# Editing an antibody Fv against a DUF1905 protein

The target is a DUF1905 domain-containing protein from the Parcubacteria group.

Target sequence: MKHFKVTGTIKVFQMEAAWFYIDVPLIKVPKTERRGWGSVPIMATVGKTTWRTSIFPMKKDYYFIPLKKSVRKKEDMFEGDIITISYSVAQ

Starting Fv, with heavy (HC) and light (LC) chains each numbered sequentially: VH: EVKLVESGGGLVQPGGSRKLSCAASGFTFSNYSMAWVRQAPGKGPEWVAFISHSGDLTYYADTVTGRFTISRENAKNTLYLEMSSLRSEDTAMYYCARTLIFDGYTGPMDYWGQGTSVTVSS VL: DVVMTQTPLSLPVSLGDQASISCRSSQSLLNANGDNALHWYLQKPGQSPKLLIYKASDRFSGVPDRFSGSGSGTDFTLKISRVEAEDLGVYFCSQSIQPPVTFGGGTKLEIK

Co-folded model of the target and the binder:
Amino acid sequence: MKHFKVTGTIKVFQMEAAWFYIDVPLIKVPKTERRGWGSVPIMATVGKTTWRTSIFPMKKDYYFIPLKKSVRKKEDMFEGDIITISYSVAQ
Amino acid sequence: EVKLVESGGGLVQPGGSRKLSCAASGFTFSNYSMAWVRQAPGKGPEWVAFISHSGDLTYYADTVTGRFTISRENAKNTLYLEMSSLRSEDTAMYYCARTLIFDGYTGPMDYWGQGTSVTVSS
Amino acid sequence: DVVMTQTPLSLPVSLGDQASISCRSSQSLLNANGDNALHWYLQKPGQSPKLLIYKASDRFSGVPDRFSGSGSGTDFTLKISRVEAEDLGVYFCSQSIQPPVTFGGGTKLEIK
Repeated sequence: MKHFKVTGTIKVFQMEAAWFYIDVPLIKVPKTERRGWGSVPIMATVGKTTWRTSIFPMKKDYYFIPLKKSVRKKEDMFEGDIITISYSVAQ
Repeated sequence: EVKLVESGGGLVQPGGSRKLSCAASGFTFSNYSMAWVRQAPGKGPEWVAFISHSGDLTYYADTVTGRFTISRENAKNTLYLEMSSLRSEDTAMYYCARTLIFDGYTGPMDYWGQGTSVTVSS
Repeated sequence: DVVMTQTPLSLPVSLGDQASISCRSSQSLLNANGDNALHWYLQKPGQSPKLLIYKASDRFSGVPDRFSGSGSGTDFTLKISRVEAEDLGVYFCSQSIQPPVTFGGGTKLEIK
């Protein structure tokens, strides 16, 4: 199983219910068949927490991993923190 | 107060073209994905097109692909639908709608305009 | 395309009755986050659709608590505990798991 890792800063996308994410460089996006709205399903790990999510396109050549609230609470993560996420393609 | 106001509808001949506009106010337009949905008389809604907040990602229903183009001008808080090669089956009320995204996943259309009517007849 | 099947087509009620509307999808609507990409709308006569319930069970802002949604995967239900006159109209379920976004055929809630 191919393993990937990304390090970056937690950002906030402002909406009615704001959500948090980390950028994924194009070279770090697994080259697999896209699902649904163009996403790649992954199993992601940060610290001691592993969860199912996806890498989503935001715009041309710009991808991200969303950081849901339960994961942020478990790992005590906030906007502006520098974190590392390891991940692999999920089925 | 979220407001979406469509305009540009009317009577058009088959094979003709029409450009619809949707004026948005009461929210930060550039933060939201948008959609066009149409509804023929006596029928249920049919989703037509989607555009991401930046305008870089678009999706179309098969029934309109190649004939319709969704676009946006974030500086003007305006969404557009350019329609060409119009057919009688394109006759409908056309709504613009704001689309919610939850942690990257596409969600519901939470606010809809009142619609603009397009009638394609010979 | 994901096919959405709604029953019943017409639902005659008396004011104060409980109403129940079923929606089935041709494939699972459960996303990787564990949320169901299934939403309910009400369209009153002469109006555009309005969002009632999203992610199968979450009430949209301003929606009375007599509306509840349930279900997961492919089978979903909208319930109205005590129908009021303002609840009359056509109800649509819709999926957003993949494009094209598709709608159910509608359920007309009307006074018998």

All structures and outcomes here are computed predictions, and real binding may differ.

## HC S54D, HC D103V and LC N33Q

Where does this mutant land relative to the starting design? Far below it in predicted binding.

Originally, HC D103 in CDR-H3 rests against target P66, while HC S54 grazes target M58 and K59, and LC N33 grazes target R52 and K68. The mutant cannot be placed reliably on the target, so its contacts offer no explanation.

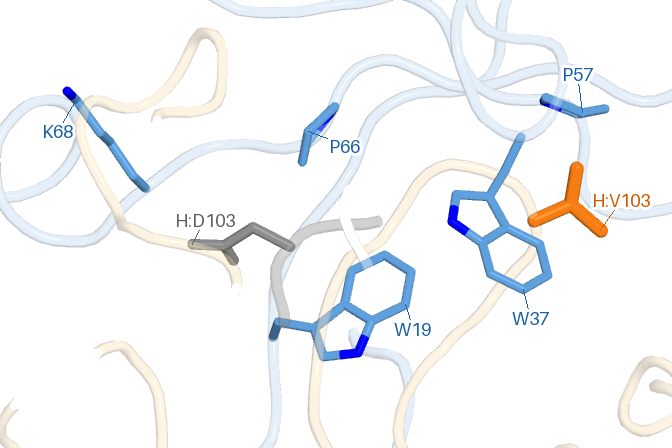
HC D103V overlaid on the earlier pose, with the old side chain gray, the new one orange and target residues, including W19, P66 and K68, blue. These views use one predicted model apiece and draw its polar contacts as dashes; a bond that most other predictions lack is treated as absent in the text.

## HC S52K and LC S96G

True or false: with these edits, predicted binding matches that of the starting design? False; it is much weaker.

HC S52 has no lasting target contact, while LC S96 makes a backbone hydrogen bond to target W37. A long lysine might crowd CDR-H2, or glycine might loosen CDR-L3, but there is no dependable pose to check either idea.

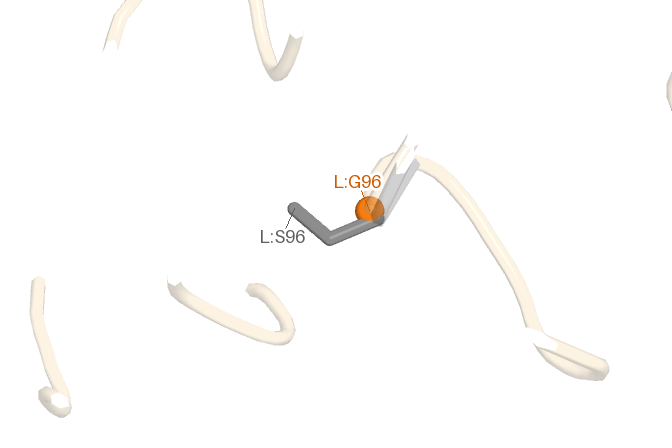
LC S96G overlaid on the earlier pose, with no target residue near enough to draw.

## HC L57I, D103E and T106V

Does this mutant improve binding to the target? Yes, an improvement is predicted, and all three edits carry forward.

HC E103 keeps the contact with target P66 and adds target W19 and K68, plausibly because glutamate reaches farther than aspartate. HC V106 lies against target W37 as threonine did, with a methyl replacing the hydroxyl, which may suit the indole ring. HC I57 retains target P57 and trades M58 for K59. No single edit can be credited.

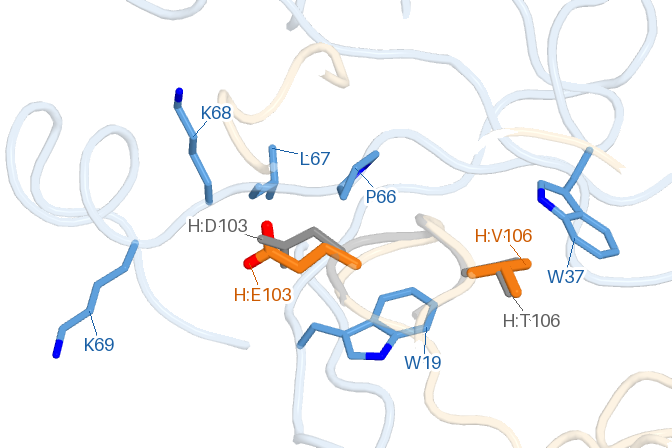
HC D103E and T106V with target W19, W37, P66 and K68.

## HC Y32K, T99R and I101V

Will these edits let the binder engage the target more strongly? No, it is expected to bind far less strongly than the best design so far.

HC K32 turns a glancing contact with target E16 into a salt bridge, and HC Y59 gains a hydrogen bond to the target G38 backbone. However, the shorter HC V101 slips off target W19, and HC E103 loses target K68. HC R99, like the threonine before it, finds no steady target partner, so its bulk and charge may be hard to accommodate.

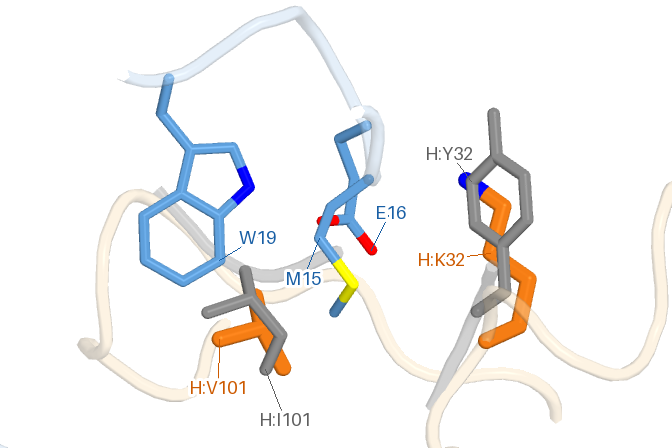
HC Y32K and I101V with target M15, E16 and W19.

## HC E103L, HC G104Y and LC Q98F

For binding to the target, is this mutant an upgrade or a downgrade? A large predicted downgrade from the best design so far.

Beforehand, HC E103 meets target W19, P66 and K68, LC Q98 meets target G36, and HC G104 skims target W19, F56 and F64. No reliable pose emerges afterward. Tyrosine may not fit where glycine sat beside those aromatic rings, though either other edit could also be responsible.

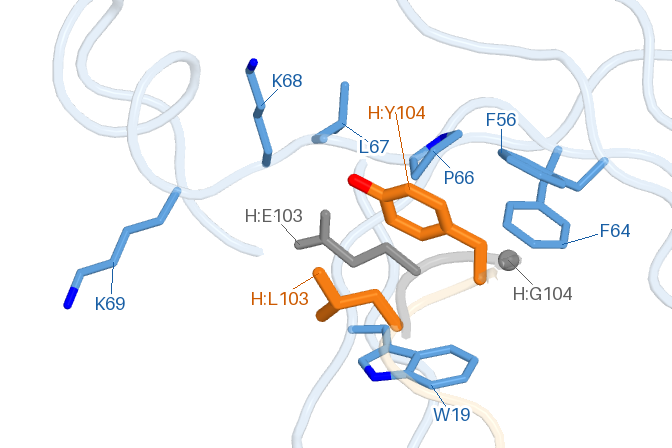
HC G104Y and E103L with target W19, F56, F64, P66 and K68.

## HC V106P and LC S96N

Where does this pair land relative to the best design so far? Below it in modelled binding.

HC P106 still rests on target W37, and LC N96 keeps the backbone hydrogen bond to it. Contacts even appear elsewhere, including a salt bridge from HC R98 to target E16. The contacts do not explain the decline, though proline might constrain CDR-H3 unfavorably.

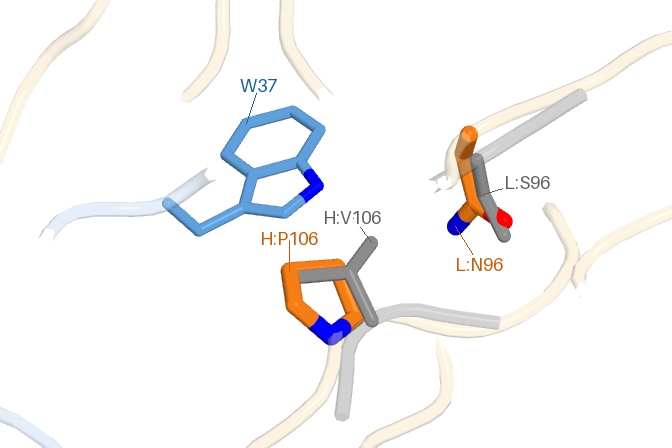
HC V106P and LC S96N with target W37.

## HC Y32H, I57K and I101T

True or false: this mutant is expected to bind as well as the best design so far? False; it falls far short.

HC I57 lies against target P57 and K59, whereas HC K57 holds neither, perhaps because the two lysines repel. HC H32 exchanges a faint touch on target E16 for packing against M15, and HC T101 only brushes target W19, as isoleucine did. A salt bridge from HC R98 to target E16 does not rescue the combination.

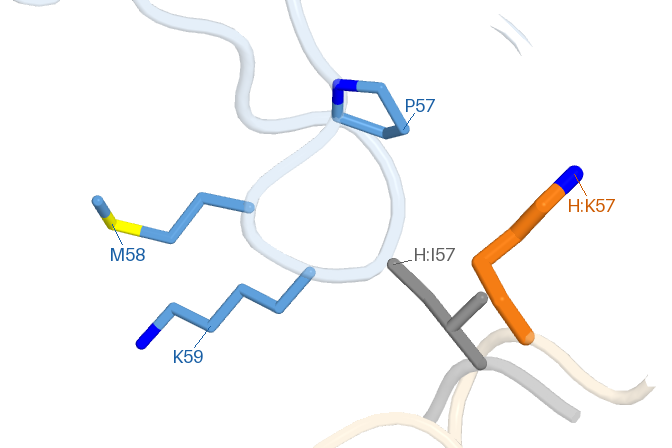
HC I57K with target P57, M58 and K59.

## HC D56W, Y59R and L100R

Do these edits represent an improvement in binding? No, they are a predicted regression from the best design so far.

HC W56 keeps target K59 and adds K60. HC R59 preserves tyrosine's packing and hydrogen bond with target W37 and also bonds to the target G36 backbone. HC R100 converts packing against target E16 into a salt bridge, joined by HC R98. These gains leave the result unexplained; the cost of stripping water from arginines is one possibility.

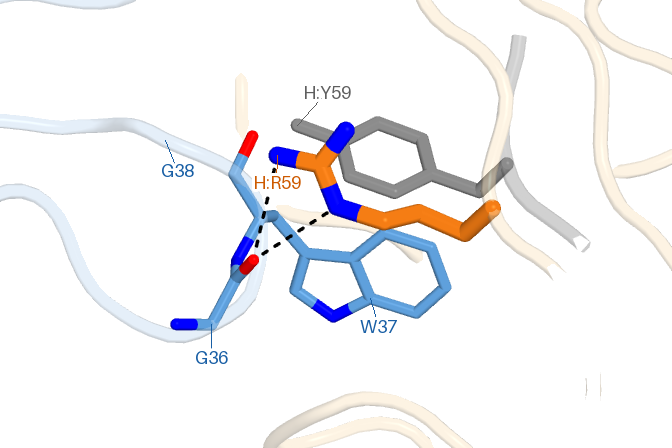
HC Y59R with target G36, W37 and G38.

## HC N31H, LC A32D and LC P99L

Will this mutant hold the target more strongly than the best design so far? No, far less strongly, according to the prediction.

All three positions start with partners: HC N31 hydrogen-bonds to the target Q14 backbone, LC A32 touches target R52, and LC P99 lies against target W37. Aspartate could in principle pair with that arginine, but the mutant yields no trustworthy pose in which to look.

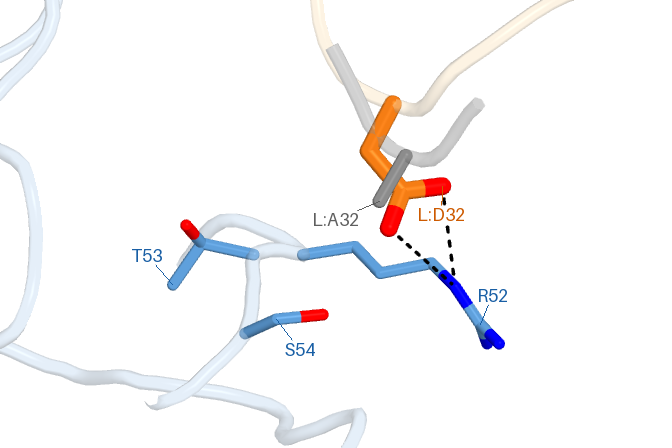
LC A32D with target R52, T53 and S54.

## HC H53F, HC T99Y and LC P99W

Are these aromatic replacements an upgrade or a downgrade on the best design so far? A steep downgrade in computed binding.

Before the edits, HC H53 contacts target M58, LC P99 contacts target W37, and HC T99 has no stable target contact. The mutant's placement is uncertain. Every replacement is larger, so crowding is a plausible cause.

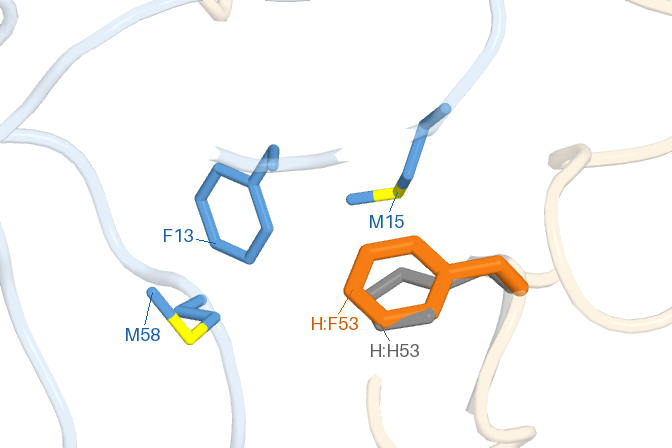
HC H53F overlaid on the earlier pose, with target F13, M15 and M58.

## HC F50N, Y59Q and L100Q

Where do these edits leave the binder relative to the best design so far? Far below it in predicted binding.

HC F50 and Y59 both press against target W37, the tyrosine also bonding to its backbone, while HC L100 touches target E16. With polar amides in their place, no convincing pose is found. Removing two rings from around the target tryptophan probably contributes.

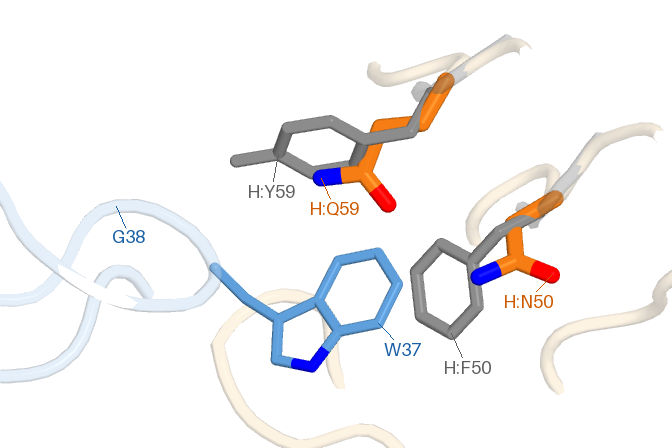
HC Y59Q and F50N with target W37 and G38.

## HC I57V, HC Y105T and LC Q98N

True or false: with these edits, the binder keeps pace with the best design so far? False; its modelled binding is much poorer.

Each side chain shrinks. HC V57 keeps target K59 but loses P57, while HC T105 still meets target F56 and LC N98 still meets target G36. Elsewhere, LC A32 loses target R52 and LC P99 gains target G36. The smaller residues may fill the interface less snugly.

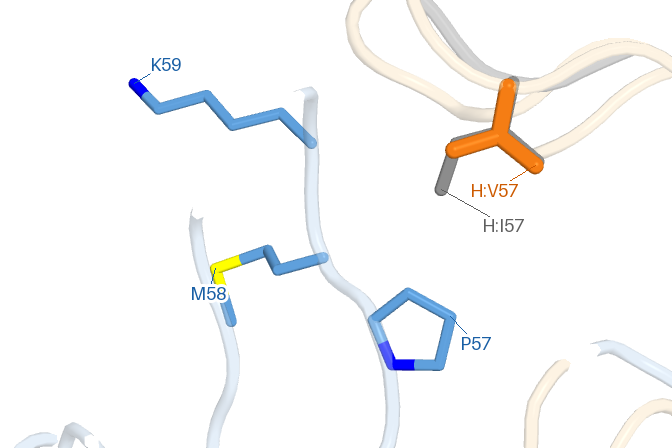
HC I57V with target P57, M58 and K59.

## HC I101V, HC V106I and LC A32P

Does this mutant improve on the best design so far? No, binding is expected to regress.

HC I106 stays on target W37, LC P32 stays on target R52, and HC V101 grazes target M15 as well as W19. HC R98 again gains a salt bridge to target E16. Nothing in these contacts accounts for the drop.

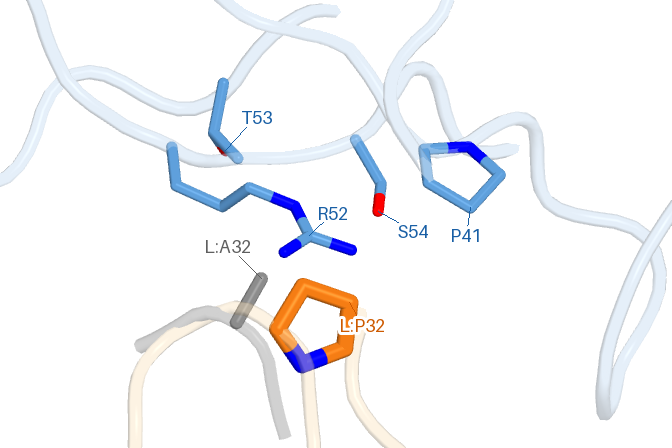
LC A32P with target P41, R52, T53 and S54.

## HC S33A, S54E and D56S

Will these edits let the binder engage the target more strongly? Yes, stronger binding is predicted, and this mutant becomes the best design so far.

HC S54 only skimmed target M58 and K59, but HC E54 settles against that lysine, whose charge may favor glutamate. HC S56 leaves target K59 to pack against K60 and hydrogen-bond to its backbone. The two edits may therefore cooperate. HC position 33 has no steady target contact before or after, though an indirect effect is possible.

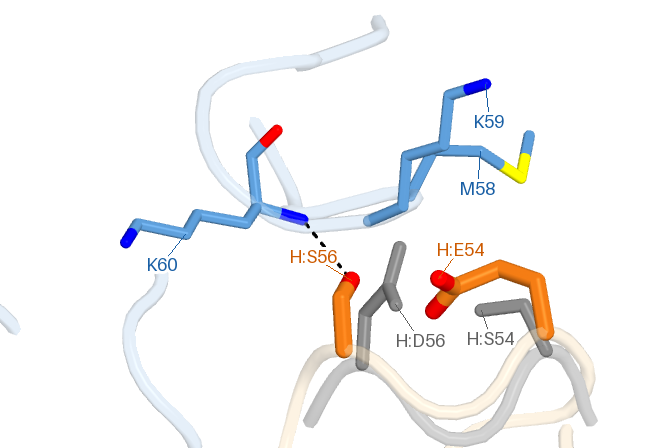
HC D56S and S54E with target M58, K59 and K60.

## HC L100I and D110E

For binding, is this pair an upgrade or a downgrade? A predicted upgrade, and both edits join the best design so far.

HC L100 has no persistent target contact at this stage, whereas HC I100 rests on target M15, a natural hydrophobic partner. Nearby, HC F102 gains target A17 and W19, suggesting that CDR-H3 seats better. HC position 110 holds no target residue with either side chain, so any contribution is probably indirect.

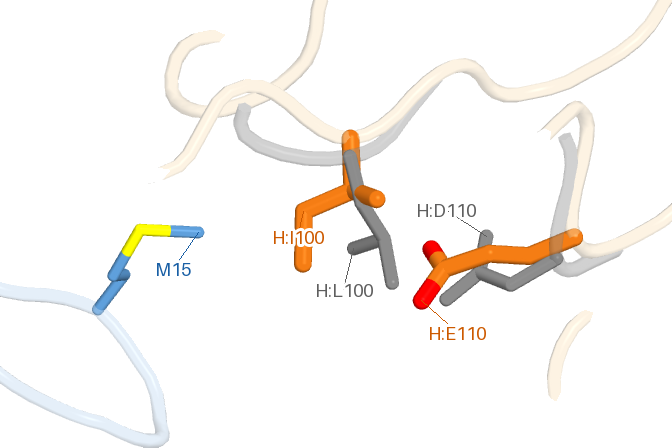
HC L100I and D110E with target M15.

## HC N31V, H53W and Y105F

Where does this mutant land relative to the best design so far? About on par in predicted binding, and its edits are not kept.

HC V31 keeps target F13 and adds M15, but gives up the hydrogen bond to the target Q14 backbone. HC W53 retains target F13 and M58 and gains a bond to the latter's backbone. HC F105 meets target F56 as tyrosine did. The gains and losses may cancel.

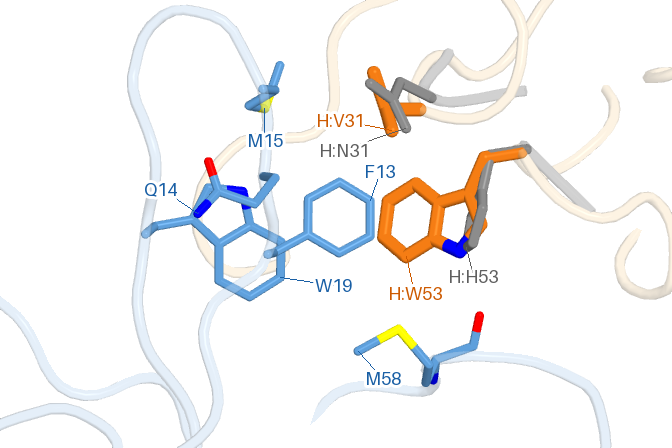
HC H53W and N31V with target F13, Q14, M15 and M58.

## What does this target want from a binder?

The overall best design carries HC S33A, S54E, D56S, L57I, L100I, D103E, T106V and D110E. It has a confidently modelled interface and is predicted to bind far better than the start.

Its sequence: VH: EVKLVESGGGLVQPGGSRKLSCAASGFTFSNYAMAWVRQAPGKGPEWVAFISHEGSITYYADTVTGRFTISRENAKNTLYLEMSSLRSEDTAMYYCARTIIFEGYVGPMEYWGQGTSVTVSS VL: DVVMTQTPLSLPVSLGDQASISCRSSQSLLNANGDNALHWYLQKPGQSPKLLIYKASDRFSGVPDRFSGSGSGTDFTLKISRVEAEDLGVYFCSQSIQPPVTFGGGTKLEIK

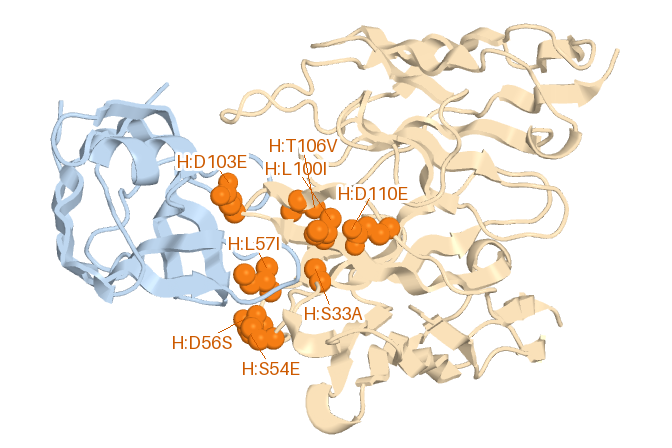
The whole final complex, with the target pale blue, the binder pale orange and the changed side chains as orange spheres.

The predictions favor an aromatic and aliphatic pocket around target W37, built from HC W47, F50, Y59 and V106 with LC P99 and V101, and supported by hydrogen bonds from HC Y59 and LC S96. Along target P57 to K60, they favor isoleucine at HC 57, glutamate at HC 54 and a small, hydrogen-bonding serine at HC 56.

In CDR-H3, they favor hydrophobic HC I100 and F102 against target M15, A17 and W19, the long acidic HC E103 beside target W19 and P66, and a ring at HC 105 against target F56. HC 31 and 53, near target F13, appear more tolerant.

The disfavored combinations remove rings around target W37, put bulky residues at HC 99, HC 104 or LC 99, or shorten or charge HC 57. Mutants that gain a salt bridge to target E16 all fare worse, so added contacts alone are a poor guide. Because every mutant combines edits, these preferences for individual positions remain inferences.